# Substitutions in an antibody Fv against the nitrite reductase (NADH) small subunit

The target is the nitrite reductase (NADH) small subunit: MTLTATHPASAPHAVTGTATASEQAAWHPVCPLDRLEPLWAEAALVAGEQLAVVRLPSDEVLAVSHWDPYANAPVMARGIVGSRQGRPTLASPLHKQVYDLATGQCLTDPALRLATFPVRVRDRIVEVRAA

The starting Fv, numbered sequentially along each chain, is: VH: QVQLVQSGAEVKKPGASVKVSCKAFGYTFTDYYMHWVRQAPGQGLEWVGWIFPEMGMARYAQKFQGRVTMTRDTSISTAYMELSRLRSDDTAVYYCARPFNGVKRDFDSWGQGTMVTVSS VL: DIQMTQSPSSVSASVGDRVTIACQASQYIESFLNWYQQRPGKAPQLLIYAASSLQSGVPSRFSGSGSGTDFTLTINSLQPEDFATYYCQQSFSKYLTFGGGTKLEIK

Computed backbone of the complex, before any changes:
């Protein structure tokens, strides 16, 4: 959870300035889409970030922090995928908290939020953009 | 108040099918998984599977794969469980059950149960 | 599938007694364990979730403990209305399973 920014994976001629380095998030391959079962969250470690990755039946893929801020523990990938008024959610496996998967906002406690991470599927490979 | 109301008792012959309904009241039907649990006379509880009404996707216990189909009609807030190729050991009370907060697998609301009797 | 083994299968006890019921999982399930009470002719009712959390409205004489594979439901100062069958259920796996039940008979 205390990870620093990572360098781009393929920058063969990048000049690294010691005074000001631009932060650059890169797309990291995680797994083939077919390795994700719809409505079953999976744990992933991407660029030092622990994530919960969710495939919906539509084949949309969402990623949030594995860290449940209420429990102060990395448990969200054991959570259960659901919905609230058509919006996909992830419920804490330990407690009553339910988080909007798109925004990370806890729907049961407005003070709580999961970090969210961009996801794309390219050539049947799930990729996540993480710092 | 949350209420799950199931269809009435059924008597079936071996080889037939049965379709049990569960109508939901007092909450947003599409926000909650619906589970089915059965109990043979004098026996324990057995999980049959779930349906997620928003998306229409279901998952079944391995024992029932190929014989059970779970569906729903969101316009009338009703879940269905159909069990085919019935045999005498399918005689049981069938319950629908709703998980806490819509997604947890700790069932805080249950239907009254539907007795299905399979007799030769 | 995760097998859930309850013991004993039945127990007789008197009003005021302390009763414990055991549940063992065939593999590690952390604290994803629920307890239900089922009175004769009624649907089950949730008592305990997450191994030790008391459901709203359940009397404080009920308590749950354990983690991993070994779990216990305890009823302190047994009351006549506690005559029922008790089931554990794991919620860890994609496929849910119940224990075989423990029938509690009040003398």
């Amino acid at each position: 959870m205390t990870l620093t920014a990572t360098h781009p994976a393929s920058a063969p001629h990048a000049v690294t300035g010691t005074a000001t380095a631009s932060e650059q998030a890169a797309w990291h391959p995680v797994c083939p889409l077919d390795r994700l079962e719809p409505l079953w969250a999976e744990a992933a470690l991407v660029a030092g970030e622990q994530l919960a990755v969710v495939r919906l039946p539509s084949d949309e893929v969402l990623a949030v922090s594995h860290w449940d801020p209420y429990a102060n523990a990395p448990v969200m990938a054991r959570g259960i995928v659901g919905s609230r008024q058509g919006r996909p959610t992830l419920a804490s496996p330990l407690h009553k908290q339910v988080y909007d998967l798109a925004t990370g906002q806890c729907l049961t406690d407005p003070a709580l939020r999961l970090a969210t991470f961009p996801v794309r599927v390219r050539d049947r490979i799930v990729e996540v953009r993480a710092a | 108040q949350v209420q799950l109301v199931q269809s009435g008792a059924e008597v079936k012959k071996p080889g037939a099918s049965v379709k049990v309904s569960c109508k939901a009241f007092g909450y947003t039907f599409t926000d909650y998984y619906m589970h089915w649990v059965r109990q043979a006379p004098g026996q324990g509880l057995e999980w049959v599977g779930w349906i997620f009404p928003e998306m229409g996707m279901a998952r079944y216990a391995q024992k029932f794969q190929g014989r059970v189909t779970m569906t729903r009609d969101t316009s009338i807030s009703t879940a269905y469980m159909e069990l085919s190729r019935l045999r005498s050991d399918d005689t049981a009370v069938y319950y629908c059950a709703r998980p806490f907060n819509g997604v947890k697998r700790d069932f805080d609301s249950w239907g009254q149960g539907t007795m299905v009797t399979v007799s030769s | 599938d995760i097998q859930m083994t309850q013991s004993p299968s039945s127990v007789s006890a008197s009003v005021g007694d302390r009763v414990t019921i055991a549940c063992q999982a065939s593999q590690y399930i952390e604290s994803f364990l629920n307890w239900y009470q089922q009175r004769p002719g009624k649907a089950p009712q949730l008592l305990i979730y997450a191994a030790s959390s008391l459901q709203s409205g359940v009397p404080s004489r009920f308590s749950g403990s354990g983690s991993g594979t070994d779990f216990t439901l305890t009823i302190n100062s047994l009351q006549p209305e506690d005559f029922a069958t008790y089931y554990c259920q794991q919620s860890f796996s994609k496929y849910l399973t119940f224990g075989g039940g423990t029938k509690l008979e009040i003398k």

All structures and outcomes here are computed predictions, not measurements, and real binding may differ.

## Heavy-chain Lys104Gly

Heavy-chain Lys104, in CDR-H3, hydrogen-bonds to the backbone of target Pro93. With glycine in its place, the variant is predicted to bind better and becomes the reference, the design on which further variants are built and judged. Gly104 only grazes target Ile80, but heavy-chain Asp106 gains a salt bridge to target Lys96. Removing a nearby positive charge may help that pair form.

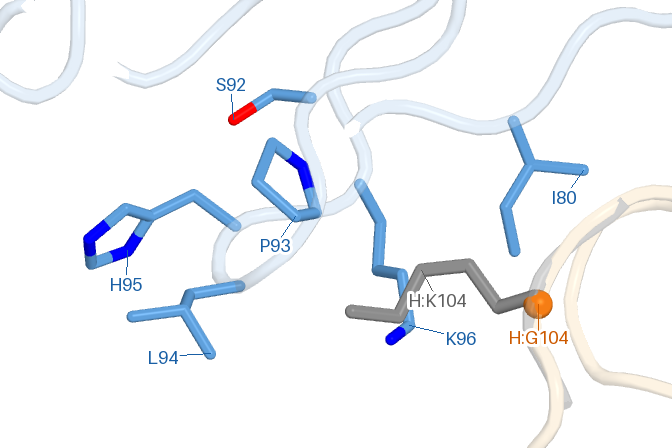
Heavy-chain Lys104Gly, with the old side chain gray, the new residue orange and target residues, including Ile80, Pro93 and Lys96, blue. Here and below, any dashes link polar atoms that lie close in one sampled model; the description keeps to bonds found in a majority of the models.

## Light-chain Lys94Met

Methionine replaces light-chain Lys94, a CDR-L3 residue that lies against target Trp40 and forms a salt bridge with target Glu37. Computed binding goes down, so lysine stays. Met94 still meets Trp40, as heavy-chain Arg105 now does, but it loses Glu37. Methionine probably mimics the hydrocarbon stem of lysine while offering nothing in place of its charged tip.

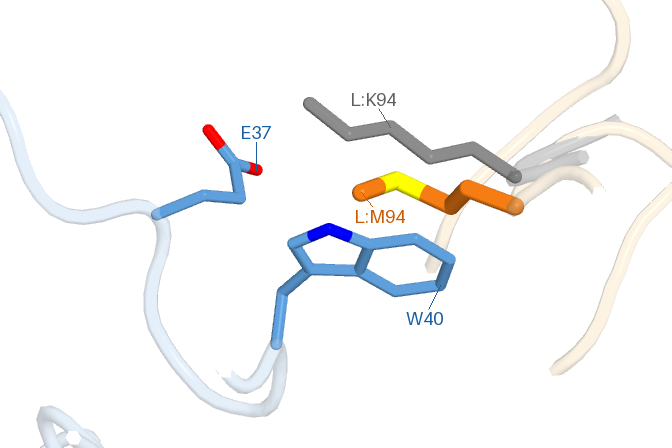
Light-chain Lys94Met beside target Glu37 and Trp40.

## Heavy-chain Asp31Asn

In CDR-H1, heavy-chain Asp31 rests against target Arg84 and hydrogen-bonds to the backbone of target Gln85. Changing it to asparagine is expected to reduce affinity, and the reference stands. Asn31 makes only faint contact with this stretch. Heavy-chain Glu54 gains a hydrogen bond to target Ser83, while heavy-chain Asn101 loses one to the backbone of target Lys96. Since size hardly changes, the negative charge beside Arg84 is probably what matters.

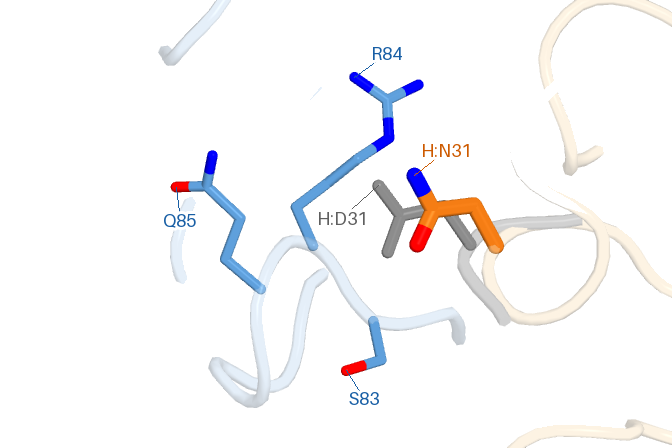
Heavy-chain Asp31Asn with target Ser83, Arg84 and Gln85.

## Heavy-chain Met57Tyr

Heavy-chain Met57, in CDR-H2, covers the target loop residues Pro38, Leu39 and Pro57. Predicted binding is improved with tyrosine, which is carried forward. Tyr57 covers the same patch, and heavy-chain Arg59 adds a hydrogen bond to the backbone of Pro38. Aromatic rings stack well against proline, so a rigid ring may suit this surface better than a flexible chain.

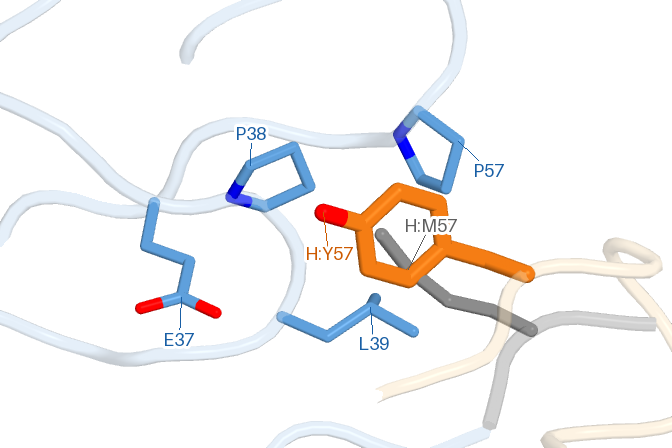
Heavy-chain Met57Tyr near target Pro38, Leu39 and Pro57.

## Light-chain Lys94Phe

This variant puts phenylalanine in place of light-chain Lys94, the partner of target Glu37 and Trp40. It is predicted to bind worse and is set aside. The ring touches both residues but cannot form the salt bridge, and heavy-chain Arg59 loses its packing against Glu37 and its bond to target Pro38. Gains elsewhere, such as light-chain Ser31 meeting target Leu94, apparently fail to compensate. As with methionine, the missing charge is the likely cause.

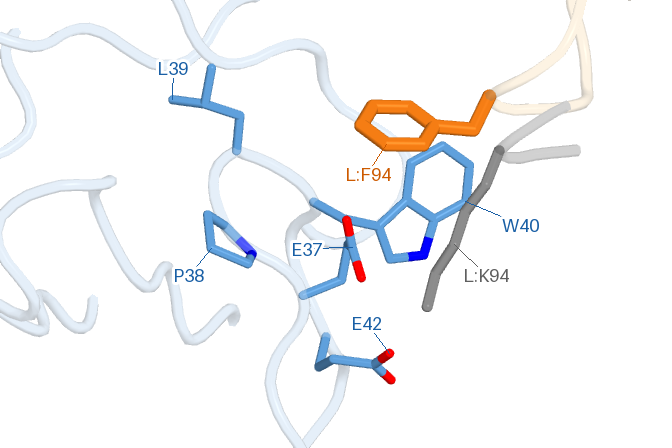
Light-chain Lys94Phe with target Glu37, Pro38 and Trp40.

## Heavy-chain Tyr33Phe

Heavy-chain Tyr33, in CDR-H1, sits against the target strand at Ile80 and Val81 and hydrogen-bonds to the Val81 backbone. Phenylalanine removes just its hydroxyl. Predicted binding is reduced, and tyrosine is retained. Phe33 touches target Leu39 and Val81, losing both the bond and the Ile80 contact. The hydroxyl seems to anchor the ring on the strand.

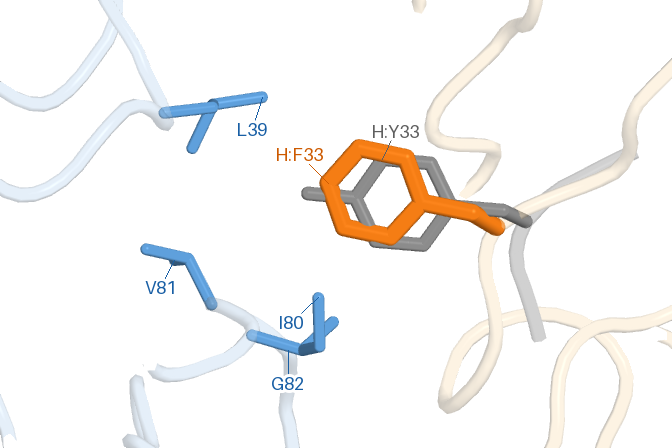
Heavy-chain Tyr33Phe among target Leu39, Ile80, Val81 and Gly82.

## Heavy-chain Asp31Gln and light-chain Lys94Phe

Glutamine replaces heavy-chain Asp31, next to target Arg84 and Gln85, while phenylalanine replaces light-chain Lys94, next to target Glu37 and Trp40. Computed binding falls steeply, and neither substitution is kept. The variant cannot be placed reliably on the target, so its contacts offer no explanation. Losing complementary charges at two sites may be responsible, but the share due to each is unknown.

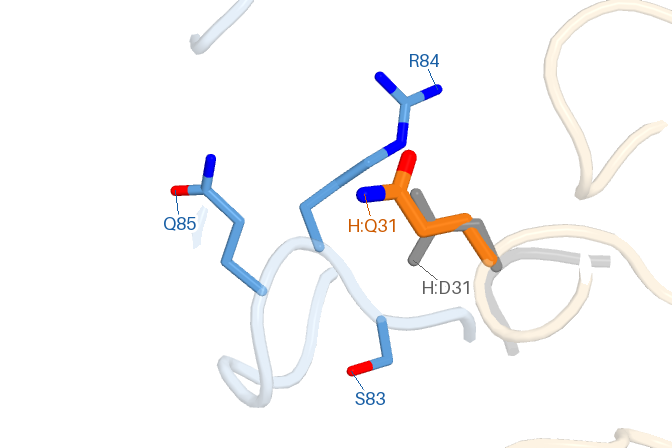
Heavy-chain Asp31Gln with target Ser83, Arg84 and Gln85.

## Heavy-chain Phe52Ser

The ring of heavy-chain Phe52, in CDR-H2, lies across target Leu39, Gly82 and Ser83. The serine variant is predicted to bind far worse and is dropped. Ser52 has no lasting contact with the target, although heavy-chain Tyr33 and Val103 now reach Gly82. A glycine leaves the backbone of its strand exposed, and serine is probably too small and polar to cover that surface as a ring does.

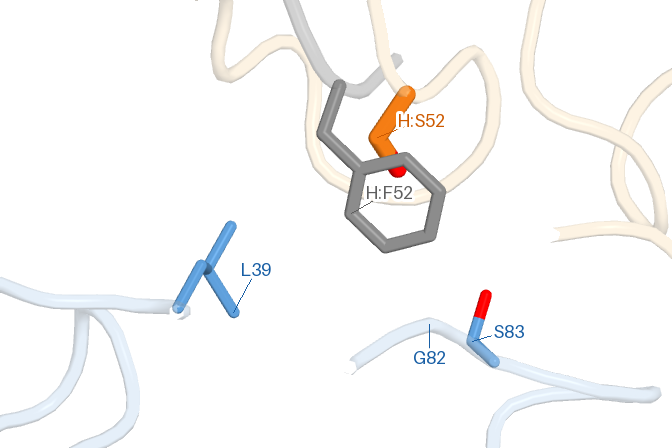
Heavy-chain Phe52Ser with target Leu39, Gly82 and Ser83.

## Heavy-chain Arg105Thr

Heavy-chain Arg105, in CDR-H3, leans on target Ile80. Substituting threonine is expected to reduce affinity greatly, so arginine remains. The shorter Thr105 scarcely reaches Ile80. That loss alone hardly explains so large an effect, and arginine may also support the shape of the loop.

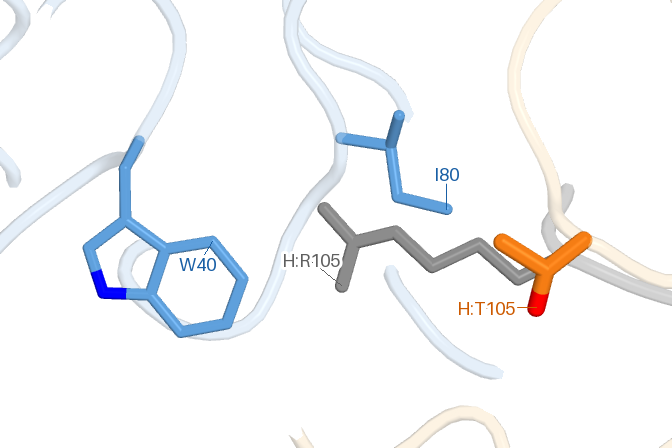
Heavy-chain Arg105Thr with target Trp40 and Ile80.

## Heavy-chain Phe100Asp

Aspartate replaces heavy-chain Phe100, a CDR-H3 residue in contact with target Lys96. Computed binding goes up, making this variant the reference. Asp100 forms a salt bridge with Lys96, and heavy-chain Thr30 and Glu54 pick up contacts with target Ser83. The lysine appears better served by an opposite charge than by a nonpolar ring.

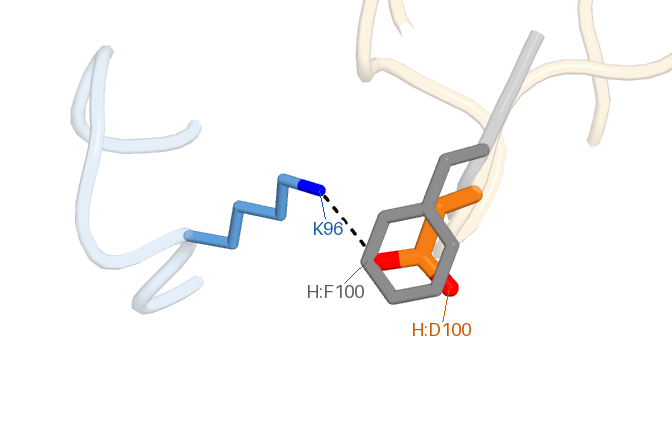
Heavy-chain Phe100Asp beside target Lys96.

## Heavy-chain Thr30Ala

Heavy-chain Thr30, in CDR-H1, hydrogen-bonds through its backbone to target Ser83. With alanine here, predicted binding is essentially unchanged, and the reference keeps threonine. Ala30 only brushes Ser83, but heavy-chain Asp31 now bonds to that serine, plausibly offsetting the loss.

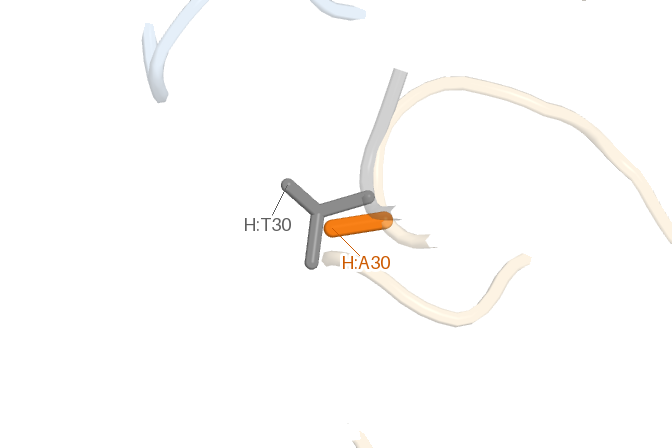
Heavy-chain Thr30Ala, with no target residue close enough to be drawn.

## Heavy-chain Gly56Asn and light-chain Glu30Gly

Heavy-chain Gly56, which has no stable target contact, becomes asparagine. Light-chain Glu30, which forms a salt bridge from CDR-L1 to target Arg78, becomes glycine. Together they are expected to enhance affinity, and both enter the reference.

Neither new residue holds on to the target. Instead, light-chain Phe92 settles against Arg78 and bonds to it through its own backbone, while heavy-chain Met55 reaches target Leu56. Removing the glutamate may free Arg78 for another partner, but neither substitution is tested alone, so the credit belongs to the pair.

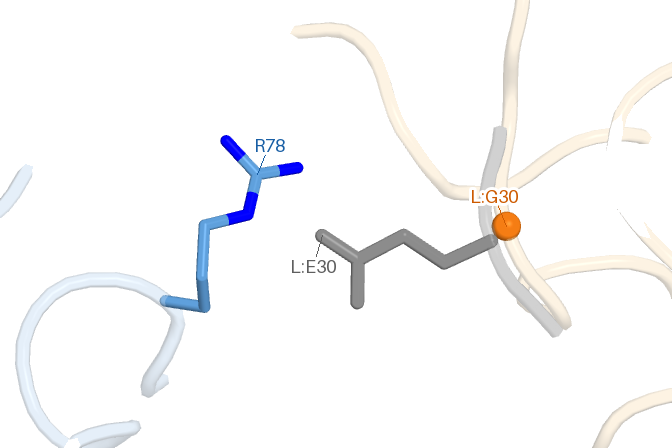
Light-chain Glu30Gly with target Arg78.

## Light-chain Leu96Tyr

Light-chain Leu96, in CDR-L3, makes no consistent contact with the target. A tyrosine variant is predicted to bind about as well and is not adopted. Tyr96 just skims target Ile80. Heavy-chain Arg105 gains a bond to the backbone of target Arg78, and light-chain Tyr49 meets target Lys96, so additional contacts need not raise predicted affinity.

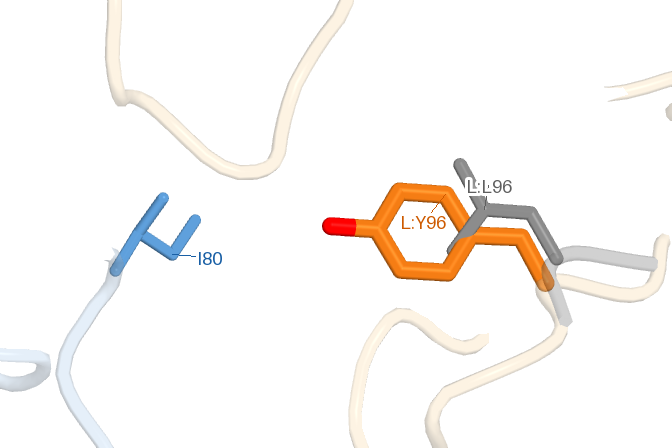
Light-chain Leu96Tyr near target Ile80.

## Heavy-chain Glu54Thr and Gly104Val

Threonine replaces heavy-chain Glu54, which rests on target Ser83, and valine replaces heavy-chain Gly104, which lightly touches target Ile80 and Lys96. Predicted binding is reduced, and both are discarded. Thr54 and Val104 make only marginal contact. Despite some gains elsewhere, heavy-chain Asn101 loses hydrogen bonds to target Arg84 and Lys96, and heavy-chain Val103 trades Ile80 for Lys96. A branched residue at 104 may distort CDR-H3, though Thr54 could also contribute.

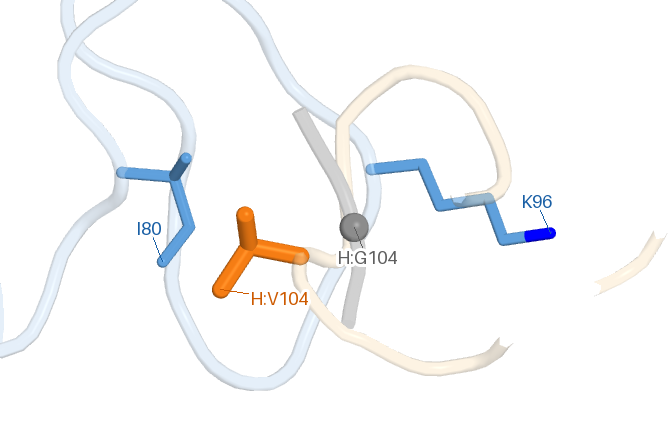
Heavy-chain Gly104Val with target Ile80 and Lys96.

## Heavy-chain Thr30Ala in the updated reference

Heavy-chain Thr30 still bonds through its backbone to target Ser83, and alanine is now tried alongside heavy-chain Asn56 and light-chain Gly30. Computed binding stays about level, so threonine remains. Heavy-chain Asp31 again takes over the bond to Ser83, suggesting that the threonine side chain contributes little.

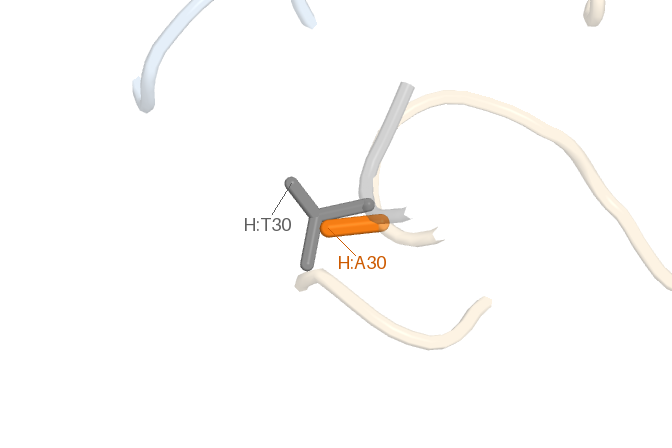
Heavy-chain Thr30Ala, with no target residue near enough to appear.

## Light-chain Ser93Val

Light-chain Ser93, in CDR-L3, makes glancing contact with target Trp40. With valine, the variant is predicted to bind worse, and serine is kept. Val93 touches Trp40 just as lightly, so the contacts do not explain the result.

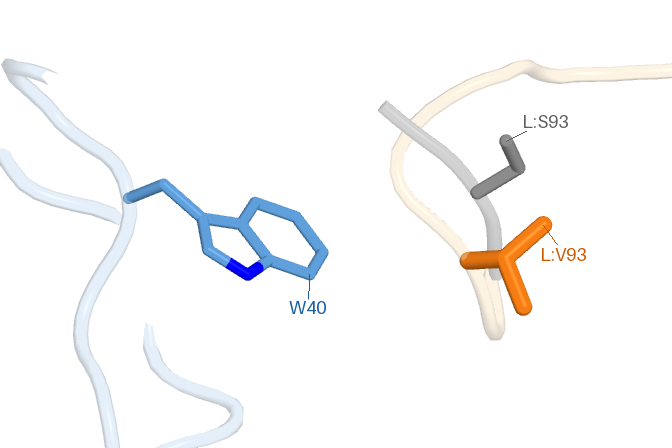
Light-chain Ser93Val near target Trp40.

## Heavy-chain Asp31Gly and Gly104Lys

Glycine replaces heavy-chain Asp31, the partner of target Arg84 and Gln85, and lysine returns in place of heavy-chain Gly104, near target Ile80 and Lys96. The combination is expected to reduce affinity and is not kept. Gly31 loses both partners, and Lys104 only grazes target Ile80 and Pro93. Heavy-chain Asn101 loses hydrogen bonds to Arg84 and Lys96, though heavy-chain Glu54 gains bonds to target Ser83 and Gly86. Earlier single substitutions at these positions suggest that both changes may contribute.

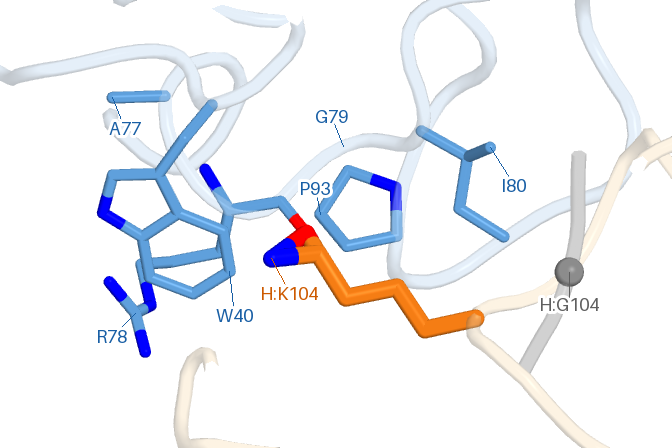
Heavy-chain Gly104Lys, with the old binder laid onto the new pose, near target Arg78, Ile80 and Pro93.

## The combined substitutions

The best design carries heavy-chain Gly56Asn, Met57Tyr, Phe100Asp and Lys104Gly with light-chain Glu30Gly. It is predicted to bind far better than the starting Fv, and its interface is modelled with confidence.

Its sequence is: VH: QVQLVQSGAEVKKPGASVKVSCKAFGYTFTDYYMHWVRQAPGQGLEWVGWIFPEMNYARYAQKFQGRVTMTRDTSISTAYMELSRLRSDDTAVYYCARPDNGVGRDFDSWGQGTMVTVSS VL: DIQMTQSPSSVSASVGDRVTIACQASQYIGSFLNWYQQRPGKAPQLLIYAASSLQSGVPSRFSGSGSGTDFTLTINSLQPEDFATYYCQQSFSKYLTFGGGTKLEIK

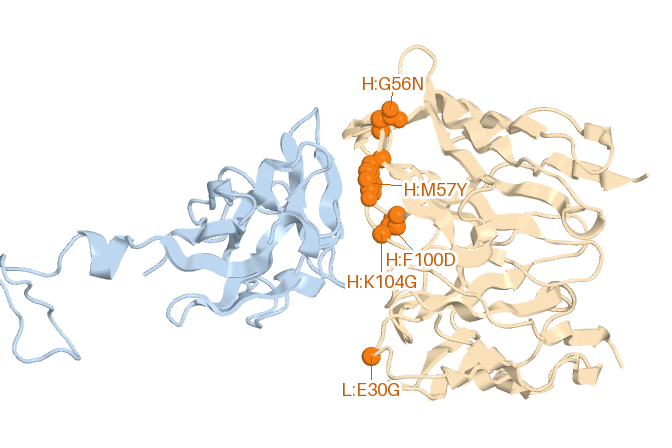
The whole final complex, with the target pale blue, the binder pale orange and side chains that differ from the start as orange spheres.

## What the target wants from a binder

The predictions favor aromatic rings over the target strand from Ile80 to Ser83 and the neighboring Pro38, Leu39 and Pro57. Heavy-chain Tyr33, with its hydroxyl, and Phe52 cover the strand, while heavy-chain Tyr57 covers the loops. The long heavy-chain Arg105 is strongly preferred to threonine beside target Ile80.

Around this core, they favor opposite charges: heavy-chain Asp31 near target Arg84, heavy-chain Asp100 and Asp106 at target Lys96, and light-chain Lys94 at target Glu37. Target Arg78 is an exception, since the best design gives up that salt bridge and meets it with light-chain Phe32 and Phe92.

Glycine is the preferred residue among those tried at heavy-chain 104, while heavy-chain 30 tolerates alanine and light-chain 96 tolerates tyrosine. The predictions argue against neutralizing heavy-chain 31 or light-chain 94, shrinking heavy-chain 52 or 105, removing the hydroxyl at heavy-chain 33, and placing valine at light-chain 93.